Engineer: The starting design is an antibody Fv against a ubiquitin-like domain-containing protein from Brassicaceae.

Target sequence: MEISITKVNGKSINLEVDDSSDTIHLKIHGPTRKLVLRLGPEPDMDLDSEPVMRISVSTLGGKTLNLEVKETDTTKIVKNKIRGLGGPSVNQQVLIFEGITLLSGRTLASYGIKTGSELLMMSQQCGC

Starting design: VH: QVQLQQWGAGLLKPSETLSLTCAVYGGSISRSYWSWIRQPPGKGLEWIGEILMSEIISYNPSLKSRVTMSVDTSKNQFSLKVSSVTAADTAVYFCARRWDFEPAPDVWGKGTTVTVSS VL: QSVLTQPPSASGTPGQRVSISCSGSSSNFGNINVWWYQQLPGTAPKLLIFSNNKRPSGVPDRFSGSKSGTSASLAISGLRSEDEADYYCAARDWERLELVFGTGTKVTVL

A model of the two together, with the target as the first chain:
Amino acid sequence: MEISITKVNGKSINLEVDDSSDTIHLKIHGPTRKLVLRLGPEPDMDLDSEPVMRISVSTLGGKTLNLEVKETDTTKIVKNKIRGLGGPSVNQQVLIFEGITLLSGRTLASYGIKTGSELLMMSQQCGC
Amino acid sequence: QVQLQQWGAGLLKPSETLSLTCAVYGGSISRSYWSWIRQPPGKGLEWIGEILMSEIISYNPSLKSRVTMSVDTSKNQFSLKVSSVTAADTAVYFCARRWDFEPAPDVWGKGTTVTVSS
Amino acid sequence: QSVLTQPPSASGTPGQRVSISCSGSSSNFGNINVWWYQQLPGTAPKLLIFSNNKRPSGVPDRFSGSKSGTSASLAISGLRSEDEADYYCAARDWERLELVFGTGTKVTVL
């Protein structure tokens, strides 16, 4: 399986990933090497950090989540941050802004989401 | 890889304020949730709270009235204060890093033993 | 208030398999991922298993995790003397937005 990793600065690399683990084998000229993909905070390489936005996410249970995001973050990034607060898995989340269901691959900027925006989160019970 | 070094006063009298500091090496403090967890002698782990950039803060509700956490970005450090301590606050206190997408810490400090005298 | 219940102790002889359960009291526990930590005597906890069944780099494959319904399990196969430690599960309580640790299990190698 092949994935593409794009850093905040826009650079991308393609990686080959084993289907049975979170371990990544990077195949370049020479012997096959094993790499471990670790998702985490960006290193200090983020020199021109995009403006940080503060948004809220309301749930049907009356809970309000406060998140720090960037306008270039995708909807999927927001769903992962909600999961980091103990929320449902990404596949079970539906995010809504001003009556529009957010597509996981679209950026927050594409929906006009700004600091102070309030999103609604619904969850689906799905065995997927 | 991120490493945490922590320090603070280890012996307190009742009613004093506990103050602990954790320094972050090998990463920026501005990009993660920073947590405090404590462990009374012979007992289990208790989450105290977490902070993201002094703006998004969550506390254990049973401790919230006495707990303050802060971040000093210029020193790449974060801190915990617990006011009005009693013998029940005697514990080893750990600082920890939680990555944004995971609900639990992946990097821990070595701990600071705090004893509140009777 | 959420509680993650573990047996207080577990034991085995070298080479045996030991399992530690972690049971949640919340009806929503089945949808919540579980973390496992190893705490060797006198040391800080170390991440052993994340997201129910995933091992970070450097954790031997004799440690495995699983989750089914309202119960999670850590298994140690091929038990070794260096596995003698306290083990904690952890999960985020979605209703309270709190990180909750299990009651802890002391593993003894006989």

How does it sit?

Analyst: The structures and outcomes here are computed, not measured, with each effect coming from a comparison of predicted interfaces. HC and LC mark the binder's heavy and light chains, each numbered sequentially.

In CDR-H3, HC Arg98 hydrogen-bonds to the backbone of target Gly84, HC Trp99 rests on target Pro41, and HC Phe101 lies against target Ile77, Asn80 and Lys81. HC Asp100 and Glu102 form salt bridges with target Lys81 and Arg83, on the same helix. CDR-H2 meets the target's strands at Arg54 and Asn66 to Glu68. In CDR-L3, LC Trp94 spans a patch including target Leu65, Leu85 and Met121, LC Glu95 pairs with target Lys63, and LC Leu97 touches target Leu65.

Engineer: The first step is HC F101S. Is that bad news for predicted binding?

Analyst: No, it's very good news, and this becomes the working design. The phenyl ring lay across target Ile77, Asn80 and Lys81, whereas serine packs only against Asn80. The binder shifts, and HC Ser54 gains packing and a backbone hydrogen bond with target Glu68. HC Glu102 loses its salt bridge in this model, and HC Arg31 comes near the like-charged target Lys81. A small polar residue may let the binder settle better against this largely polar stretch of helix.

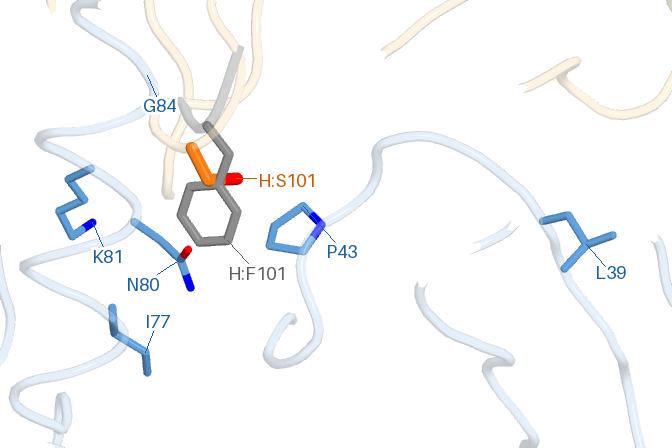
HC F101S is shown with the old side chain gray, the new one orange, and target residues including Ile77, Asn80 and Lys81 blue. The close-ups each come from a single predicted structure, whose polar contacts are dashed; some don't hold up in repeat predictions, and the text doesn't count them.

Engineer: Does HC P103S with LC L97A help or hurt?

Analyst: It hurts badly in the prediction. HC Pro103 grazed target Gly84, and LC Leu97 lay against target Lys63 and Leu65. The variant has no reliable placement, so there are no new contacts to read. A looser CDR-H3 or lost hydrophobic packing could be responsible, but this step cannot separate them.

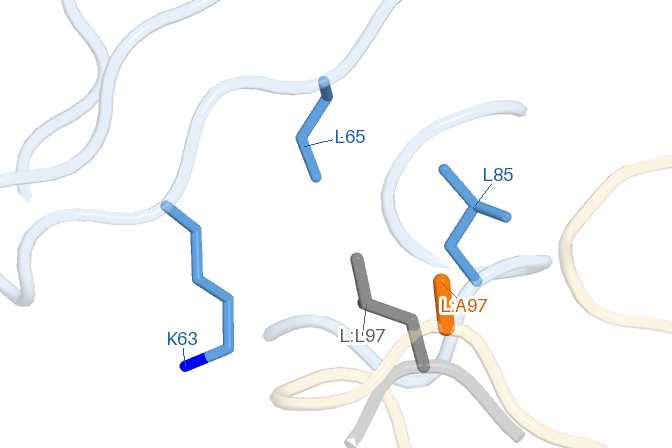
LC L97A is overlaid on the working design's pose beside target Lys63, Leu65 and Leu85.

Engineer: Up, down, or flat: predicted binding after LC L97Q?

Analyst: Down. Glutamine trades leucine's packing against target Lys63 and Leu65 for a hydrogen bond to the backbone of target Leu85. HC Pro103 and LC Glu95 gain contacts, but LC Trp35 loses target Pro41 and LC Trp94 loses target Pro88. A polar amide seems a poor substitute for a hydrophobic side chain among these leucines.

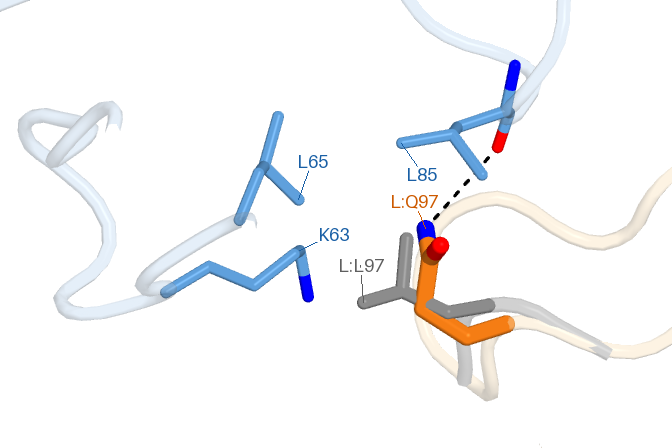
LC L97Q is shown with target Lys63, Leu65 and Leu85.

Engineer: Does HC R98V favour binding or disfavour it?

Analyst: It strongly disfavours it, as modelled. Arginine donated a hydrogen bond to the backbone of target Gly84, near the end of the helix. With valine, the binder cannot be placed with confidence. Valine has neither the reach nor a side-chain donor, which may be why.

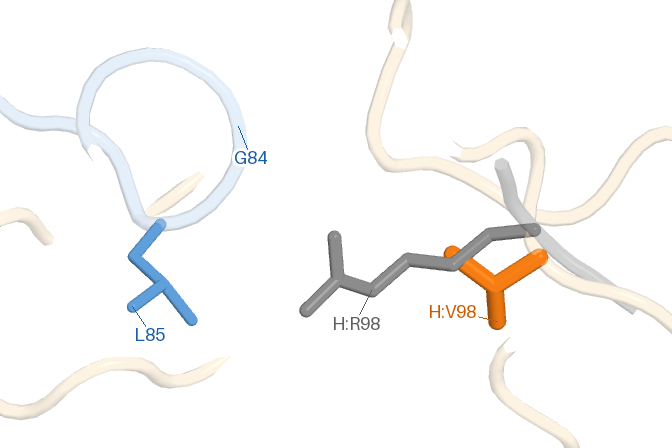
HC R98V is overlaid on the working design's pose near target Gly84 and Leu85.

Engineer: Before I put HC E102Q with HC D106I on the order sheet, tell me: does the pair hurt binding?

Analyst: Yes, predicted binding suffers greatly. Both acidic residues rested against target Pro41, and no dependable pose emerges once they are replaced. Removing two negative charges may weaken attraction to the basic target helix or alter the loop's shape. Neither edit can be blamed alone.

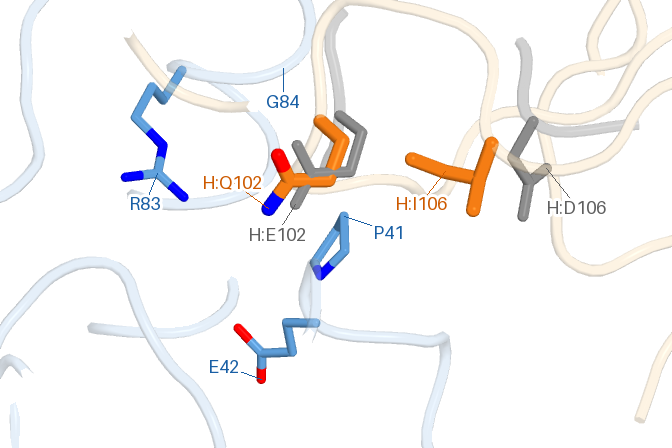
HC E102Q and HC D106I are shown with target Pro41, Glu42, Arg83 and Gly84.

Engineer: Is HC M53S with LC E95D bad news for binding?

Analyst: No, it's predicted to be good news, and both edits join HC F101S in the working design. HC Met53 only brushed target Glu68, while serine hydrogen-bonds to it. Neighbouring HC Ser54 gives up its contacts with that glutamate, and HC Glu55 gains packing against target Arg54. The shorter LC Asp95 loses the salt bridge to target Lys63 and scarcely reaches it. A hydroxyl suits a carboxylate partner, so the new bond is a plausible contributor, but neither edit is tested alone.

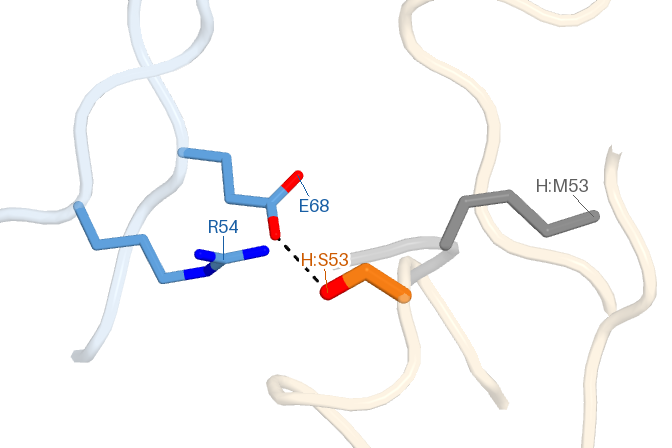
HC M53S is shown with target Arg54 and Glu68.

Engineer: Does HC P103T help or hurt?

Analyst: It hurts predicted binding severely. Proline made only glancing contact with target Gly84, yet threonine leaves the binder without a trustworthy pose. So little contact doesn't explain the loss. Proline's ring restricts the backbone, and it may hold CDR-H3 in the shape its neighbours need.

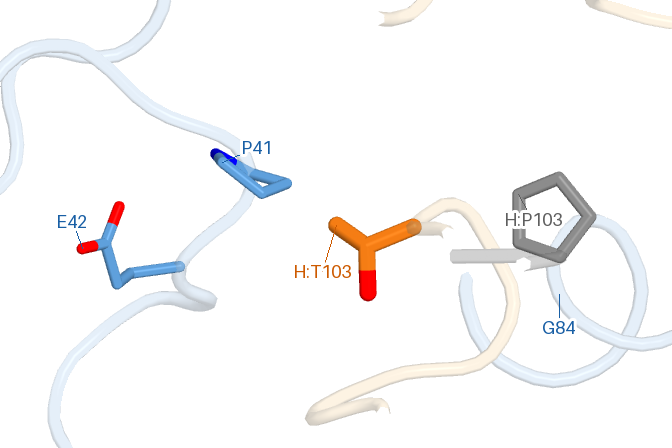
HC P103T is overlaid on the working design's pose near target Pro41, Glu42 and Gly84.

Engineer: Up, down, or flat: binding after HC L52P?

Analyst: Far down, by the prediction. Proline still touches target Glu68, as leucine did, but its neighbours suffer. HC Ser53 loses its hydrogen bond to target Glu68, HC Glu55 its packing against target Arg54, and HC Ile56 its contact with target Leu67. Here proline's constraint probably distorts CDR-H2.

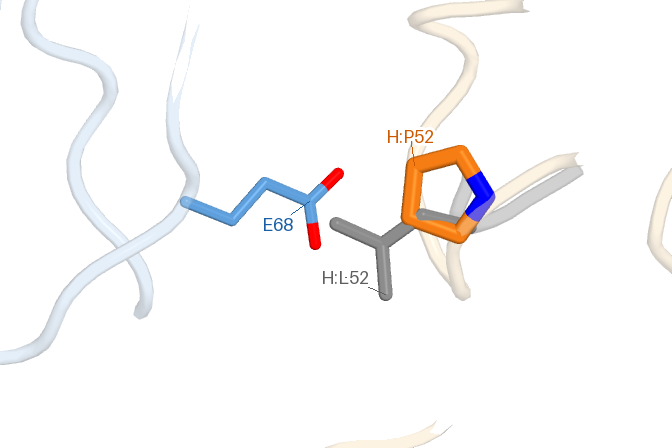
HC L52P is shown with target Glu68.

Engineer: Does HC P103L with LC P56F favour binding or disfavour it?

Analyst: The pair is expected to disfavour it heavily. HC Pro103 skimmed target Gly84, LC Pro56 skimmed target Leu39, and the variant's position is uncertain. Both edits add bulk and release a backbone constraint. The result fits HC P103T, though the LC edit may contribute.

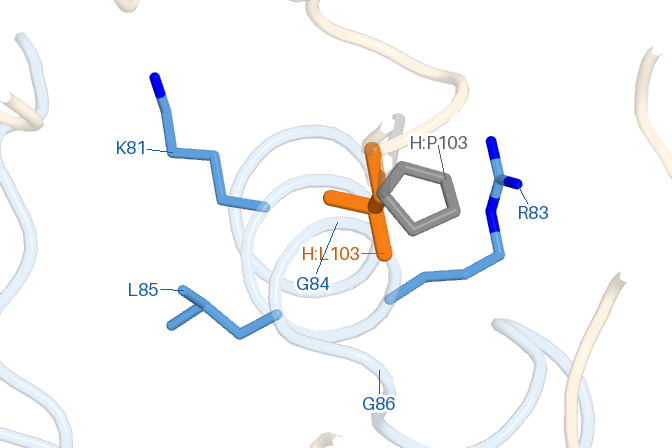
HC P103L is overlaid on the working design's pose near target Arg83, Gly84 and Leu85.

Engineer: Before I order HC S28N with HC Y33R, do they hurt binding?

Analyst: Yes, computed binding suffers a great deal. HC Ser28 had no steady contact, while asparagine hydrogen-bonds to target Asp48. HC Tyr33 brushed target Leu85, and arginine brushes both that and target Asn66. Elsewhere, HC Glu55 gains a salt bridge to target Arg54 and LC Asn31 a backbone hydrogen bond with target Arg83, while LC Trp94 loses target Ile82. These contacts don't account for so large a drop. The tyrosine may support the binder's own loops.

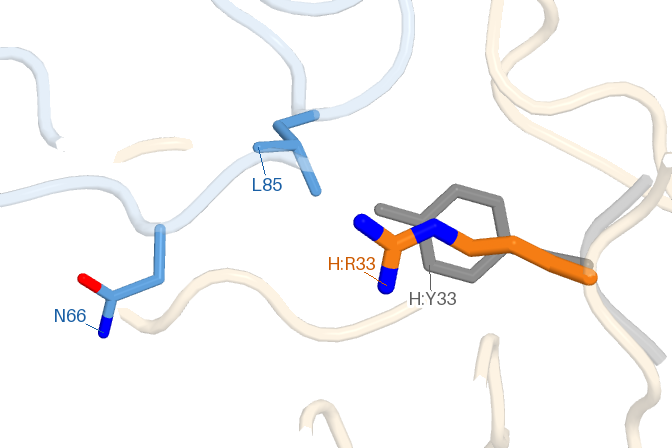
HC Y33R is shown with target Asn66 and Leu85.

Engineer: Is HC D100E bad news for binding?

Analyst: Yes, it's bad news in the prediction. Both acids pack against target Lys81 and form a salt bridge with it. The visible difference is that HC Arg31 now approaches target Lys70, another positive charge. The extra methylene may force a less comfortable fit, though the contacts say little.

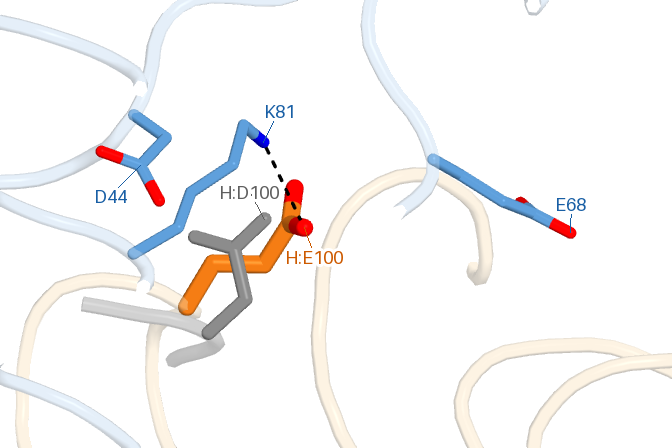
HC D100E is shown with target Asp44, Glu68 and Lys81.

Engineer: Does HC L52I with LC L97G help or hurt?

Analyst: It hurts modelled binding a lot. HC Ile52 gives up leucine's contact with target Glu68 and only grazes target Leu85. LC Gly97 has no steady contact where leucine covered target Lys63 and Leu65, and LC Trp94 loses target Pro88. HC Tyr33 and Glu55 gain polar contacts, which apparently cannot replace the packing. Either edit, or both, could be responsible.

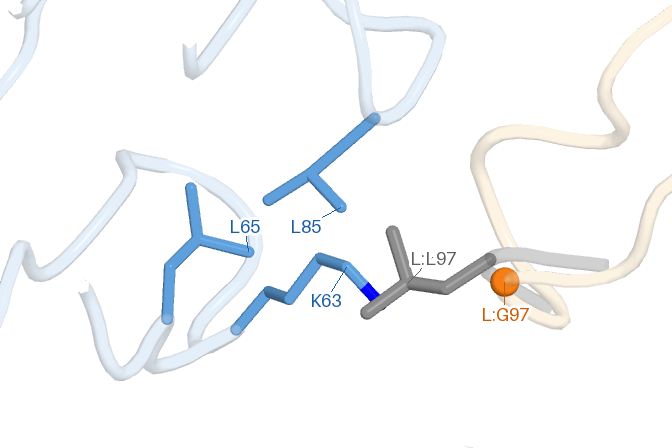
LC L97G is shown with target Lys63, Leu65 and Leu85.

Engineer: Up, down, or flat: predicted binding after HC R98Y?

Analyst: Sharply down. Arginine bonded to the backbone of target Gly84, and tyrosine yields no convincing pose. It is large and can donate a hydrogen bond, yet it fares poorly, as valine does. That suggests the site needs arginine's particular reach, geometry or charge.

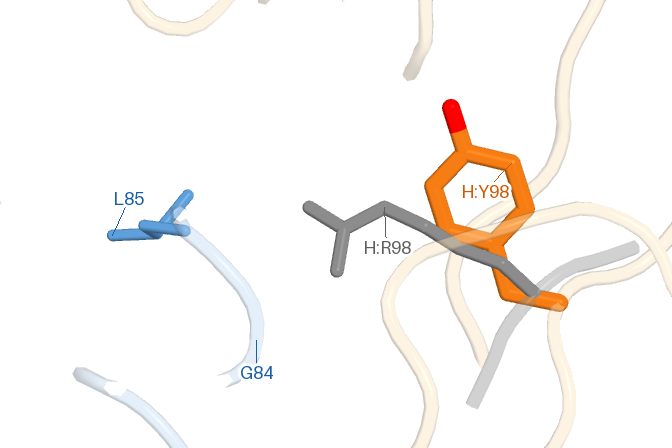
HC R98Y is overlaid on the working design's pose near target Gly84 and Leu85.

Engineer: Does HC W99M with HC P103Y favour binding or disfavour it?

Analyst: It strongly disfavours predicted binding. In the working design, HC Trp99 lies against target Glu42 and HC Pro103 just reaches target Gly84. The variant cannot be positioned reliably. Losing the proline may be enough, so the tryptophan's own importance stays unresolved.

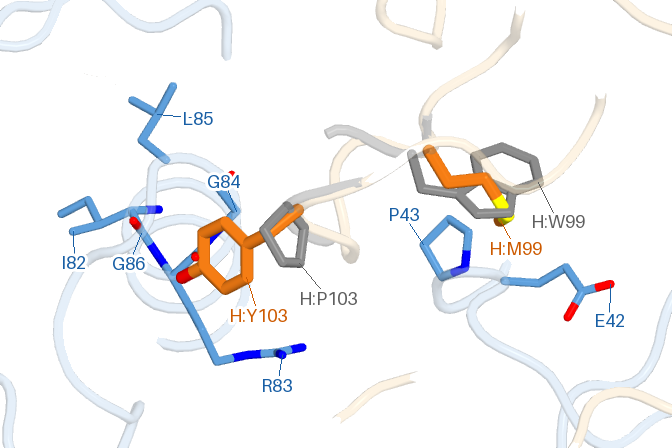
HC W99M and HC P103Y are overlaid on the working design's pose near target Glu42, Arg83 and Gly84.

Engineer: Which design ranks best overall?

Analyst: The one carrying HC F101S, HC M53S and LC E95D. It is predicted to bind far better than the start, with moderate confidence in the modelled interface.

Final design: VH: QVQLQQWGAGLLKPSETLSLTCAVYGGSISRSYWSWIRQPPGKGLEWIGEILSSEIISYNPSLKSRVTMSVDTSKNQFSLKVSSVTAADTAVYFCARRWDSEPAPDVWGKGTTVTVSS VL: QSVLTQPPSASGTPGQRVSISCSGSSSNFGNINVWWYQQLPGTAPKLLIFSNNKRPSGVPDRFSGSKSGTSASLAISGLRSEDEADYYCAARDWDRLELVFGTGTKVTVL

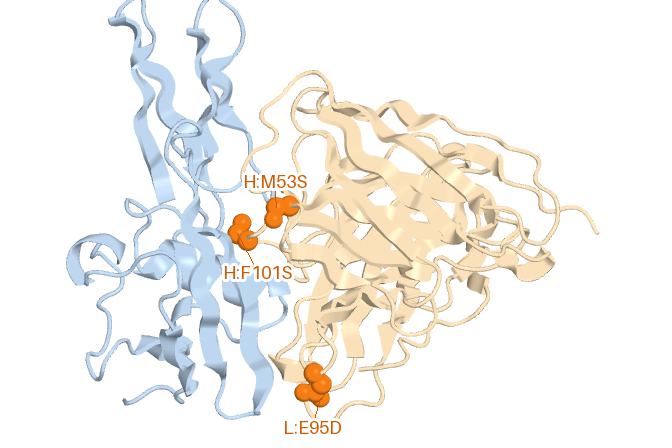
The whole final complex is shown with the target pale blue, the binder pale orange, and side chains that differ from the start as orange spheres.

Engineer: What does this target want from a binder?

Analyst: Along the target helix, the predictions favour HC Arg98 bonding to the Gly84 backbone, the short acid HC Asp100 pairing with Lys81, and a small HC Ser101 beside Asn80. They also favour HC Pro103, probably for loop shape. HC Glu102 pairs with target Arg83 again in the final model and joins HC Asp106 against target Pro41.

On the strands, they favour HC Leu52 at target Glu68 and hydrophobic LC Leu97 at target Lys63 and Leu65. The hydrogen-bonding HC Ser53 is supported only together with LC Asp95. LC Trp94 supplies broad aromatic packing, though no step tests it.

The predictions argue against restoring the ring at HC 101, replacing HC Arg98 or Pro103, lengthening HC Asp100, putting proline at HC 52 or glutamine at LC 97, and removing the acids at HC 102 and 106 together. They also caution against trading existing packing for extra polar contacts.